Fitting a nanobody to a helix and loop of a UPF0102 protein

An exposed helix poses a mixed chemical problem: a binder has to cover its nonpolar side chains while leaving nearby polar groups with partners or access to water. The site on UPF0102 protein J4N83_03035, from a Chloroflexota bacterium, combined such a helix with a neighbouring loop. All structures and binding outcomes described here came from computation, and none was measured.

The target sequence, possibly one domain of the protein, was: MTRSRKSLGAFGESYAVALLTRSGYRVLSRNVRLTSGEIDIVARDGETLVFVEVRTRQSDRFGSPEESVTRAKAQRLIDLGHEYVQAHDVTSEEWRIDVVALEVDRKGNVTRADLIKSAVG

The starting binder, a nanobody of 118 residues, was: QVQLQESGGGLVQAGGSLRLSCAGSGRTDGSYIYAWFRQAPGKEREFVSSILTDGDFPVYRDSVKGRFTIARDNAANAVYLQMNSLKPEDTAVYYCAALSIETYKDYWGQGTQVTVSS

Folding the sequences together gives this model.
Amino acid sequence: MTRSRKSLGAFGESYAVALLTRSGYRVLSRNVRLTSGEIDIVARDGETLVFVEVRTRQSDRFGSPEESVTRAKAQRLIDLGHEYVQAHDVTSEEWRIDVVALEVDRKGNVTRADLIKSAVG
Amino acid sequence: QVQLQESGGGLVQAGGSLRLSCAGSGRTDGSYIYAWFRQAPGKEREFVSSILTDGDFPVYRDSVKGRFTIARDNAANAVYLQMNSLKPEDTAVYYCAALSIETYKDYWGQGTQVTVSS
Repeated sequence: MTRSRKSLGAFGESYAVALLTRSGYRVLSRNVRLTSGEIDIVARDGETLVFVEVRTRQSDRFGSPEESVTRAKAQRLIDLGHEYVQAHDVTSEEWRIDVVALEVDRKGNVTRADLIKSAVG
Repeated sequence: QVQLQESGGGLVQAGGSLRLSCAGSGRTDGSYIYAWFRQAPGKEREFVSSILTDGDFPVYRDSVKGRFTIARDNAANAVYLQMNSLKPEDTAVYYCAALSIETYKDYWGQGTQVTVSS
């Protein structure tokens, strides 16, 4: 399970980069490690700096509840965003947090792909 | 419609190398994620590696990083997986896939067997 989740996460990030690029984003970095954690993808949507959280799940149950970003997870993402902009001297720039939510079946087909702008904050 | 055919599988001793090829045919009308997945008997299919149409953003599962290299050749409409330092745990059927985000259609090859003996 843990090994499968790491493999699924890597695939999910690859899919997210393609989805963001098709949506007009310019991807700058992946897996940016900071003191307080890691940002999955850093990108630009026009002039806006965007931190993208990628959520990838393998669907194995009918009617599974939609997973939402918890308040604790949302705050962690906000803190990471502030840390990033301070570390890169871009504190005066507009920025936001988007989510890419993916569901993948057991054969590897993507059954759901959502880009949710301003999903946090 | 995209059709994919894998080749290059076989039997190799641990520590050896293989190069898988995935030849594509048909029309590609946009951006694809080209990916390798693998499936061992009794296990779920798992992601191995991916690359975008233009050869950008190669991604690898952790257990193959540093040993496997994915490459895209747009002129040949092909995707390759160079597999070095092979381990018995790499034994599986390897599938090539082209995943279209524009049409939401995924195309899969039939698979090629890779067997790594100790």

Residues are numbered sequentially along each chain, without an antibody numbering scheme. In the starting model, the binder's three variable loops (CDR1, CDR2 and CDR3) and part of its framework met the target helix from Ser7 to Arg22 and the target loop from Lys107 to Val110. Each step made replacements in the running best, initially this starting binder.

Step 1 changed serine 100 to valine and tyrosine 104 to tryptophan, both in CDR3. The variant was expected to be a much weaker binder. Ser100 had only grazed target Tyr15, and binder Tyr104 had made no steady contact. The variant could not be placed reliably on the target, and the old contacts did not explain the loss.

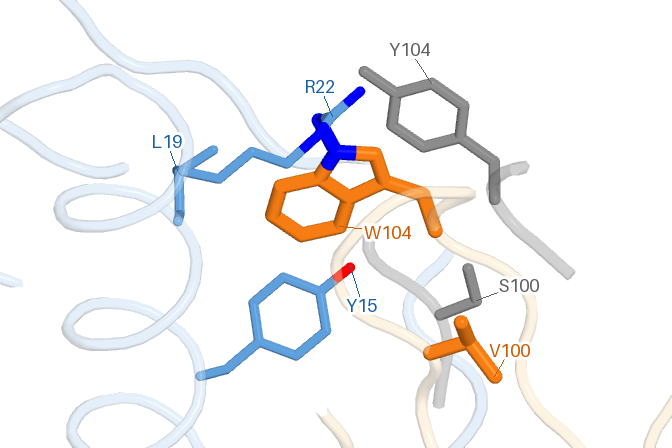
Serine 100 to valine and tyrosine 104 to tryptophan near target Tyr15, Leu19 and Arg22, with old side chains gray, new ones orange and target residues blue. These views use one predicted model apiece and draw its polar contacts as dashes; some don't hold up in repeat predictions, and the text doesn't count them.

Step 2 changed phenylalanine 57 to valine in CDR2 and aspartate 106 to tryptophan in CDR3. The modelled interaction got far weaker. Binder Phe57 had rested against target Val17, Val27 and Arg30, while binder Asp106 had hydrogen bonded to the backbone of target Val110. No trustworthy pose emerged. Valine's shorter reach or the loss of aspartate's hydrogen bond acceptor could have been responsible.

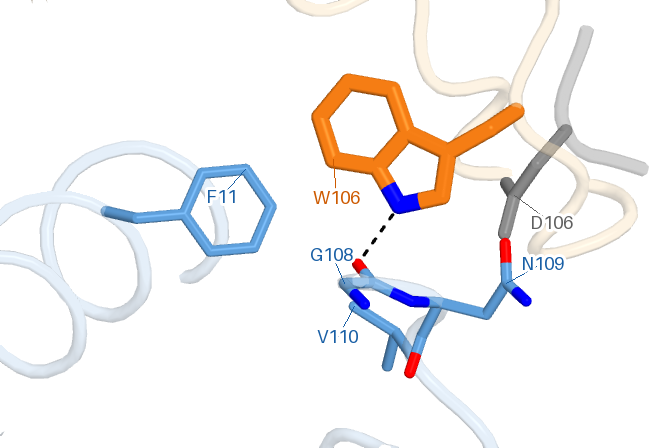
Aspartate 106 to tryptophan beside target Phe11, Gly108, Asn109 and Val110.

In step 3, phenylalanine 57 to tryptophan and proline 58 to tyrosine were together predicted to weaken binding. Both CDR2 residues had met target Arg30, Pro58 through a backbone hydrogen bond. Removing proline may have loosened the local backbone, but the new pose was too uncertain to show this.

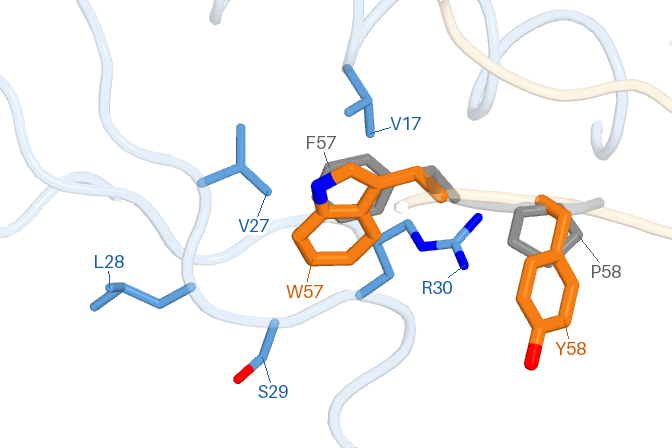
Phenylalanine 57 to tryptophan and proline 58 to tyrosine near target Val17, Val27 and Arg30.

Step 4 paired isoleucine 33 to tyrosine in CDR1 with serine 100 to asparagine, and a weaker binder was expected. Binder Ile33 had lain against target Tyr15 and Ala18. A bulky ring may have fitted poorly so close to the helix, although there was no dependable pose to check.

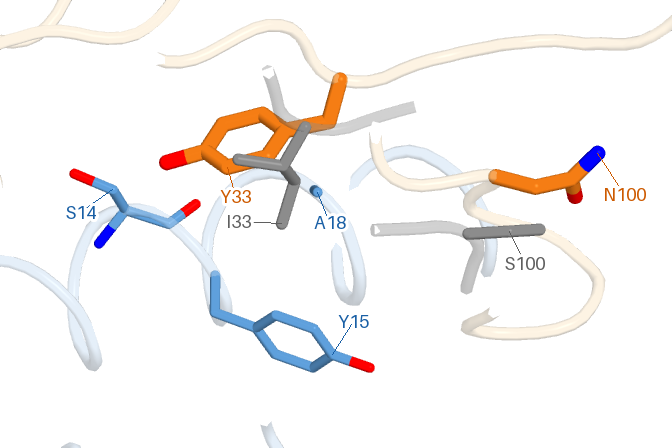
Isoleucine 33 to tyrosine and serine 100 to asparagine beside target Ser14, Tyr15 and Ala18.

Step 5 combined isoleucine 33 to threonine with proline 58 to tyrosine. This was predicted to weaken binding greatly, and the binder's placement was unresolved. Threonine offered less nonpolar surface to target Tyr15 and Ala18, but its effect could not be separated from the loss of proline.

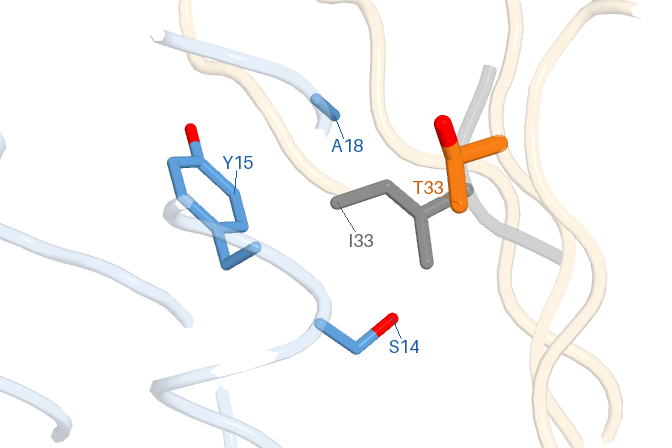
Isoleucine 33 to threonine with target Ser14, Tyr15 and Ala18.

Step 6 changed isoleucine 33 to aspartate, leucine 52 to alanine and leucine 99 to phenylalanine, one in each variable loop. The modelled interaction became much weaker, with no reliable pose. Binder Leu52 had touched target Ala18, and binder Leu99 had touched target Phe11. Putting a charge on the nonpolar patch that binder Ile33 had covered was a plausible cost, as was shortening Leu52.

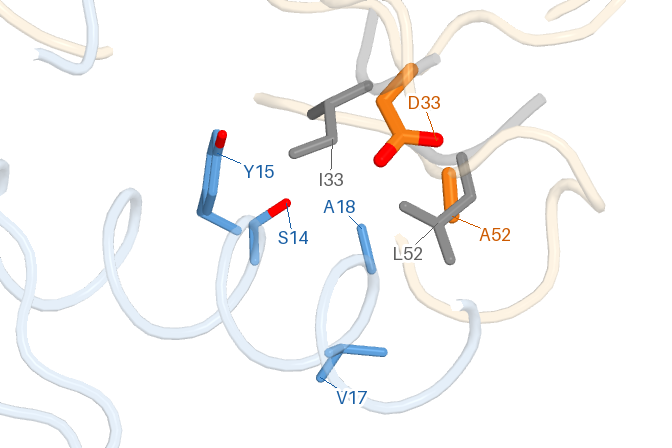
Isoleucine 33 to aspartate and leucine 52 to alanine, with the variant laid onto the earlier design's pose, near target Ser14, Tyr15, Val17 and Ala18.

Step 7 changed leucine 99 to phenylalanine and aspartate 106 to asparagine. The variant was expected to be a much stronger binder and became the running best, carrying both replacements forward. Binder Phe99 kept the contact with target Phe11 and also reached Val110, bridging helix and loop. Binder Asn106 retained the hydrogen bond to the target Val110 backbone and added packing against Asn109.

Elsewhere, binder Arg61 gained a hydrogen bond to target Ser7 as binder Phe47 lost one, and CDR2 gave up its contact with target Val27 and its backbone hydrogen bond to target Arg30. Fuller packing at the target loop probably outweighed these losses, though neither replacement was tested alone.

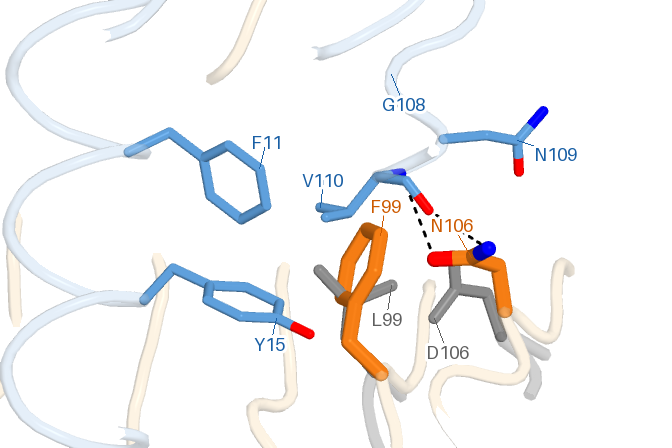
Leucine 99 to phenylalanine and aspartate 106 to asparagine among target Phe11, Tyr15, Asn109 and Val110.

Step 8 changed serine 100 to threonine, glutamate 102 to threonine and tyrosine 104 to phenylalanine, all in CDR3. Predicted binding stayed about the same, and none was kept. Thr100 still only brushed target Tyr15. Position 102 traded a salt bridge with target Arg22 for a hydrogen bond, while the ring at 104 moved from target Ala113 to Val110, Thr111 and Arg112. Gains and losses may have cancelled.

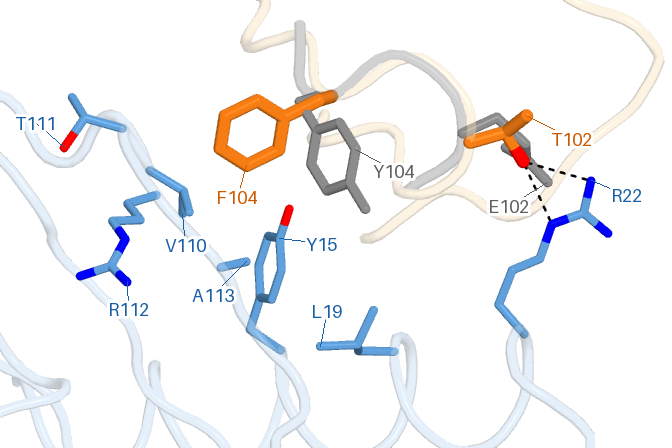
Tyrosine 104 to phenylalanine and glutamate 102 to threonine near target Arg22 and Val110 through Ala113.

Step 9, proline 58 to glutamine with glutamate 102 to tyrosine, left the modelled interaction essentially unchanged, and the running best stood. Binder Pro58 by now scarcely reached target Arg30, so little was lost when Gln58 made no steady contact. Binder Tyr102 lay against target Arg22 without the salt bridge, suggesting that a charge at 102 was dispensable.

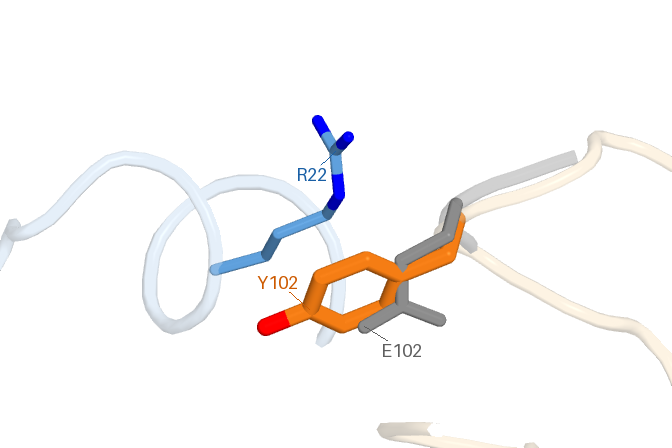
Glutamate 102 to tyrosine beside target Arg22.

Step 10 changed leucine 52 to lysine, phenylalanine 57 to tryptophan and phenylalanine 99 to tyrosine. The variant was expected to bind about as well and was not adopted. Binder Lys52 settled against target Ala18, and binder Trp57 extended from target Val17 to Val27 and Arg30. Binder Tyr99 added contact with target Tyr15 and a hydrogen bond to the target Gly108 backbone. These additions brought no net predicted gain, perhaps because polar groups must shed water to enter an interface.

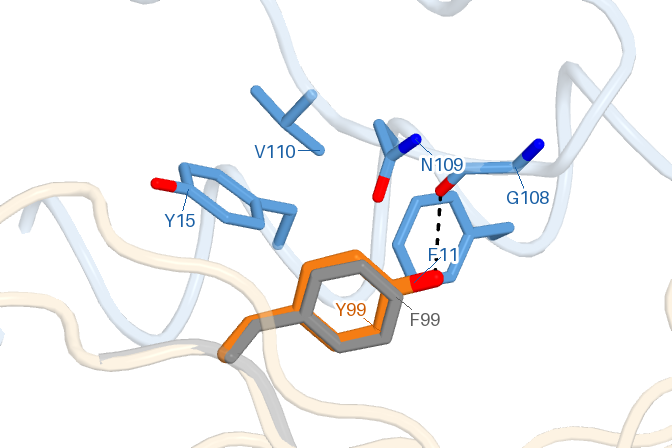
Phenylalanine 99 to tyrosine among target Phe11, Tyr15, Gly108 and Val110.

In step 11, serine 31 to asparagine in CDR1 and serine 50 to glycine in CDR2 were predicted to weaken binding. Position 31 had no steady contact before or after. Glycine removed the hydroxyl at 50 and the hydrogen bond to target Ser14, which made it the likelier cause. The bond from binder Arg61 to target Ser7 also disappeared.

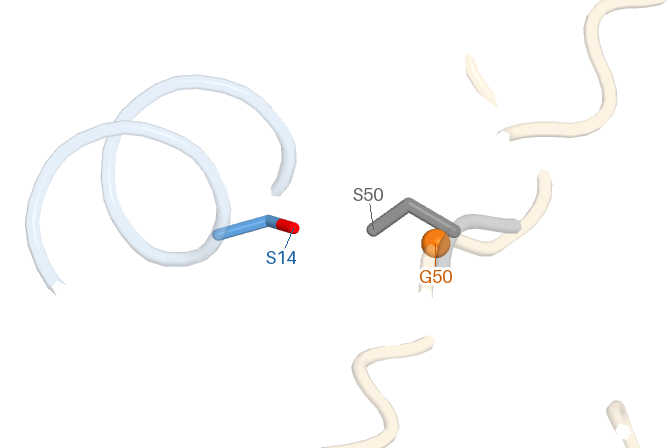
Serine 50 to glycine opposite target Ser14.

Step 12 changed phenylalanine 57 to tyrosine, isoleucine 101 to valine and tyrosine 104 to valine. The modelled interaction got stronger, and all three entered the running best. Binder Tyr57 reached target Ser14 and Arg30 as well as Val17. In CDR3, Val101 preserved the contacts with target Tyr15, Ala18, Leu19 and Arg22, while position 104 shifted from target Ala113 to Val110. Binder Phe99 also gained contact with target Tyr15. The smaller side chains may have let CDR3 settle more snugly, but the credit belonged to the set.

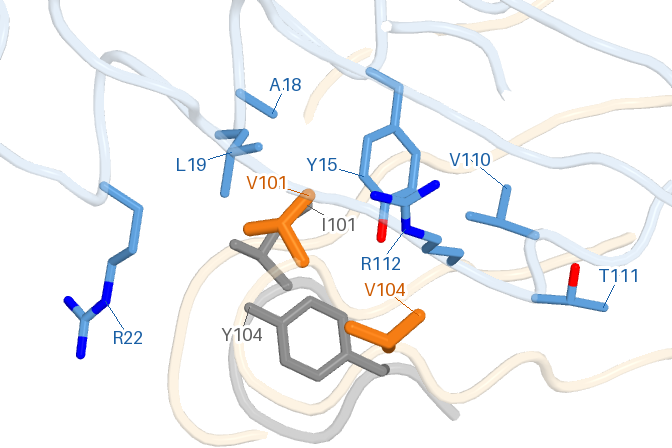
Isoleucine 101 to valine and tyrosine 104 to valine near target Tyr15, Ala18, Leu19, Arg22 and Val110.

Step 13 changed leucine 52 to tyrosine and phenylalanine 99 to leucine, giving what was expected to be a weaker binder. Binder Tyr52 met target Ala18 and Thr21, but binder Leu99 kept only target Phe11, losing Tyr15 and Val110. New contacts elsewhere, including a backbone hydrogen bond from binder Ser100 to target Tyr15, evidently did not compensate. Together with step 7, this suggested that an aromatic ring at 99 helped span helix and loop.

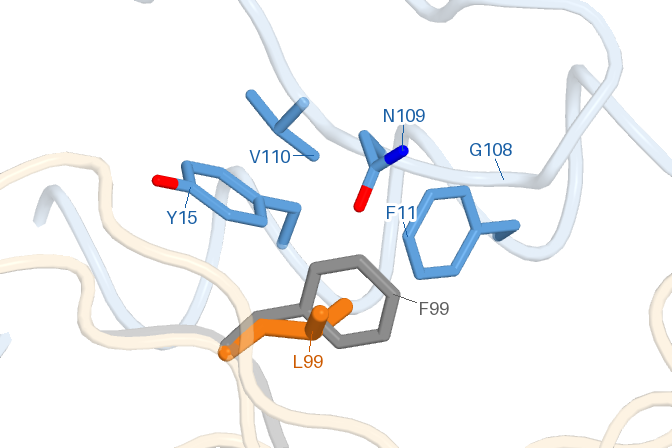
Phenylalanine 99 to leucine among target Phe11, Tyr15 and Val110.

Step 14 changed valine 59 to isoleucine in CDR2 and asparagine 106 to arginine. The pair was predicted to weaken binding sharply. Binder Ile59 spread from target Ala10 to Glu13, Ser14 and Arg30, while binder Arg106 stayed against target Asn109 but lost the hydrogen bond to Val110. Binder Phe37, Arg45 and Phe99 all lost packing against the target loop. The long arginine may have pushed that loop away, although crowding at 59 could also have tilted the binder.

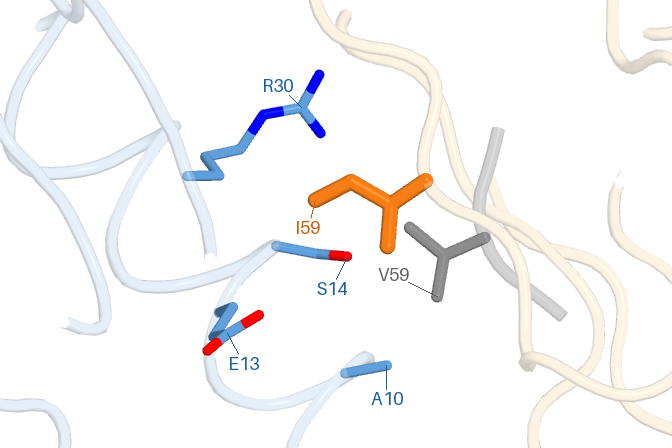
Valine 59 to isoleucine beside target Ala10, Glu13, Ser14 and Arg30.

With valine 104 to leucine and asparagine 106 to leucine in step 15, the modelled interaction got far weaker. Both old residues had engaged target Val110, and the variant found no convincing placement. Leucine resembles asparagine in size but has no side-chain group for hydrogen bonding, so the result was consistent with a need for that bond at 106.

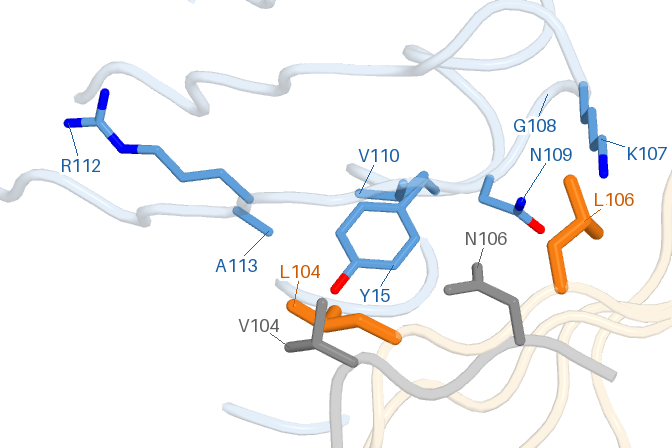
Valine 104 to leucine and asparagine 106 to leucine near target Tyr15 and Lys107 through Val110.

Step 16 changed tyrosine 32 to aspartate in CDR1 and serine 100 to isoleucine. These replacements were predicted to strengthen binding, and both joined the running best. Binder Tyr32 had lacked a steady contact, whereas Asp32 lay against target Arg22 and formed a salt bridge. Binder Ile100, like serine, hardly met target Tyr15. The new charge pair was the more evident explanation, though it was not isolated.

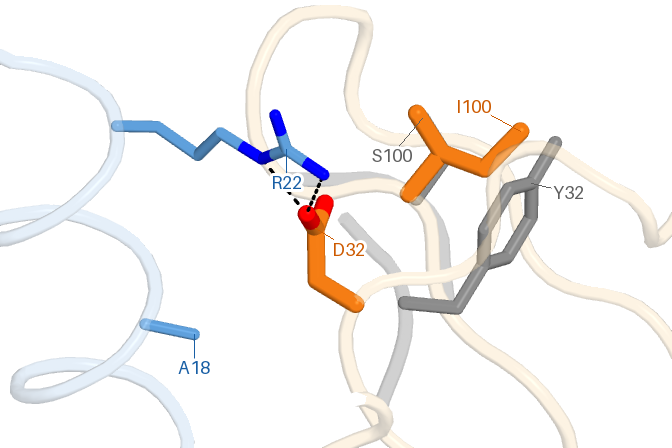
Tyrosine 32 to aspartate and serine 100 to isoleucine near target Ala18 and Arg22.

Step 17 changed aspartate 32 to asparagine and phenylalanine 99 to tyrosine. Expected binding was about level, so neither was retained. Binder Asn32 touched target Arg22 without a salt bridge, and binder Tyr99 again hydrogen bonded to the target Gly108 backbone. Either the new bond offset the lost charge pair, or neither mattered greatly.

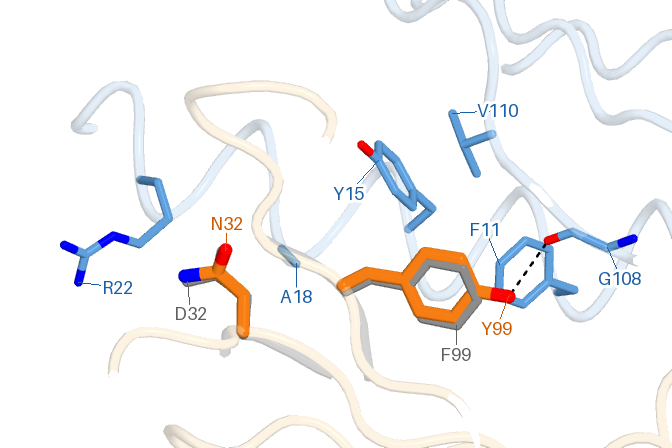
Aspartate 32 to asparagine and phenylalanine 99 to tyrosine with target Phe11, Tyr15, Arg22 and Gly108.

The overall best was the design from step 16, which was expected to be a much stronger binder than the start and had a confidently modelled interface. It carried Asp32, Tyr57, Phe99, Ile100, Val101, Val104 and Asn106.

Its sequence was: QVQLQESGGGLVQAGGSLRLSCAGSGRTDGSDIYAWFRQAPGKEREFVSSILTDGDYPVYRDSVKGRFTIARDNAANAVYLQMNSLKPEDTAVYYCAAFIVETVKNYWGQGTQVTVSS

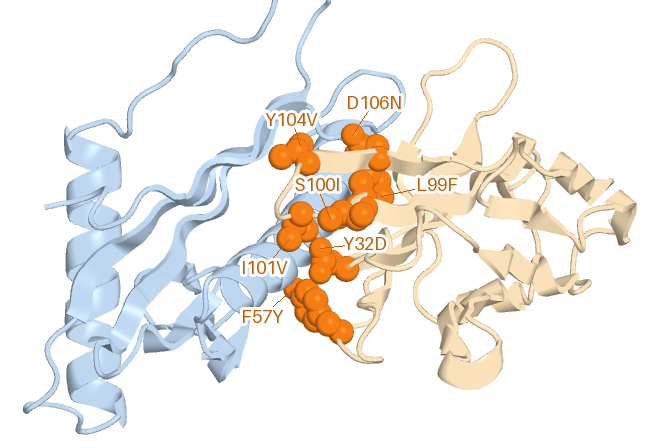
The whole final complex, with the target pale blue, the binder pale orange and the side chains that differ from the start as orange spheres.

The predictions favored a binder that held the helix and loop together. They preferred an aromatic ring at binder position 99, across target Phe11, Tyr15 and Val110, and a compact polar side chain at 106 that could bond to the target Val110 backbone. Along the helix they favored aliphatic residues at binder positions 33 and 101 against target Tyr15 and Ala18, serine at 50 opposite target Ser14, an aromatic residue at 57 over target Val17 and, less certainly, aspartate at 32 beside target Arg22. Binder Val104 added nonpolar contact with the loop, and framework residues including Phe37, Arg45, Phe47 and Trp108 supported the interface but were never varied.

Binder positions 100 and 102 tolerated quite different side chains. The changes to avoid, each inferred from combined replacements, were bulky or nonpolar residues at 106, polar or aromatic residues at 33, glycine at 50 and a return to leucine at 99.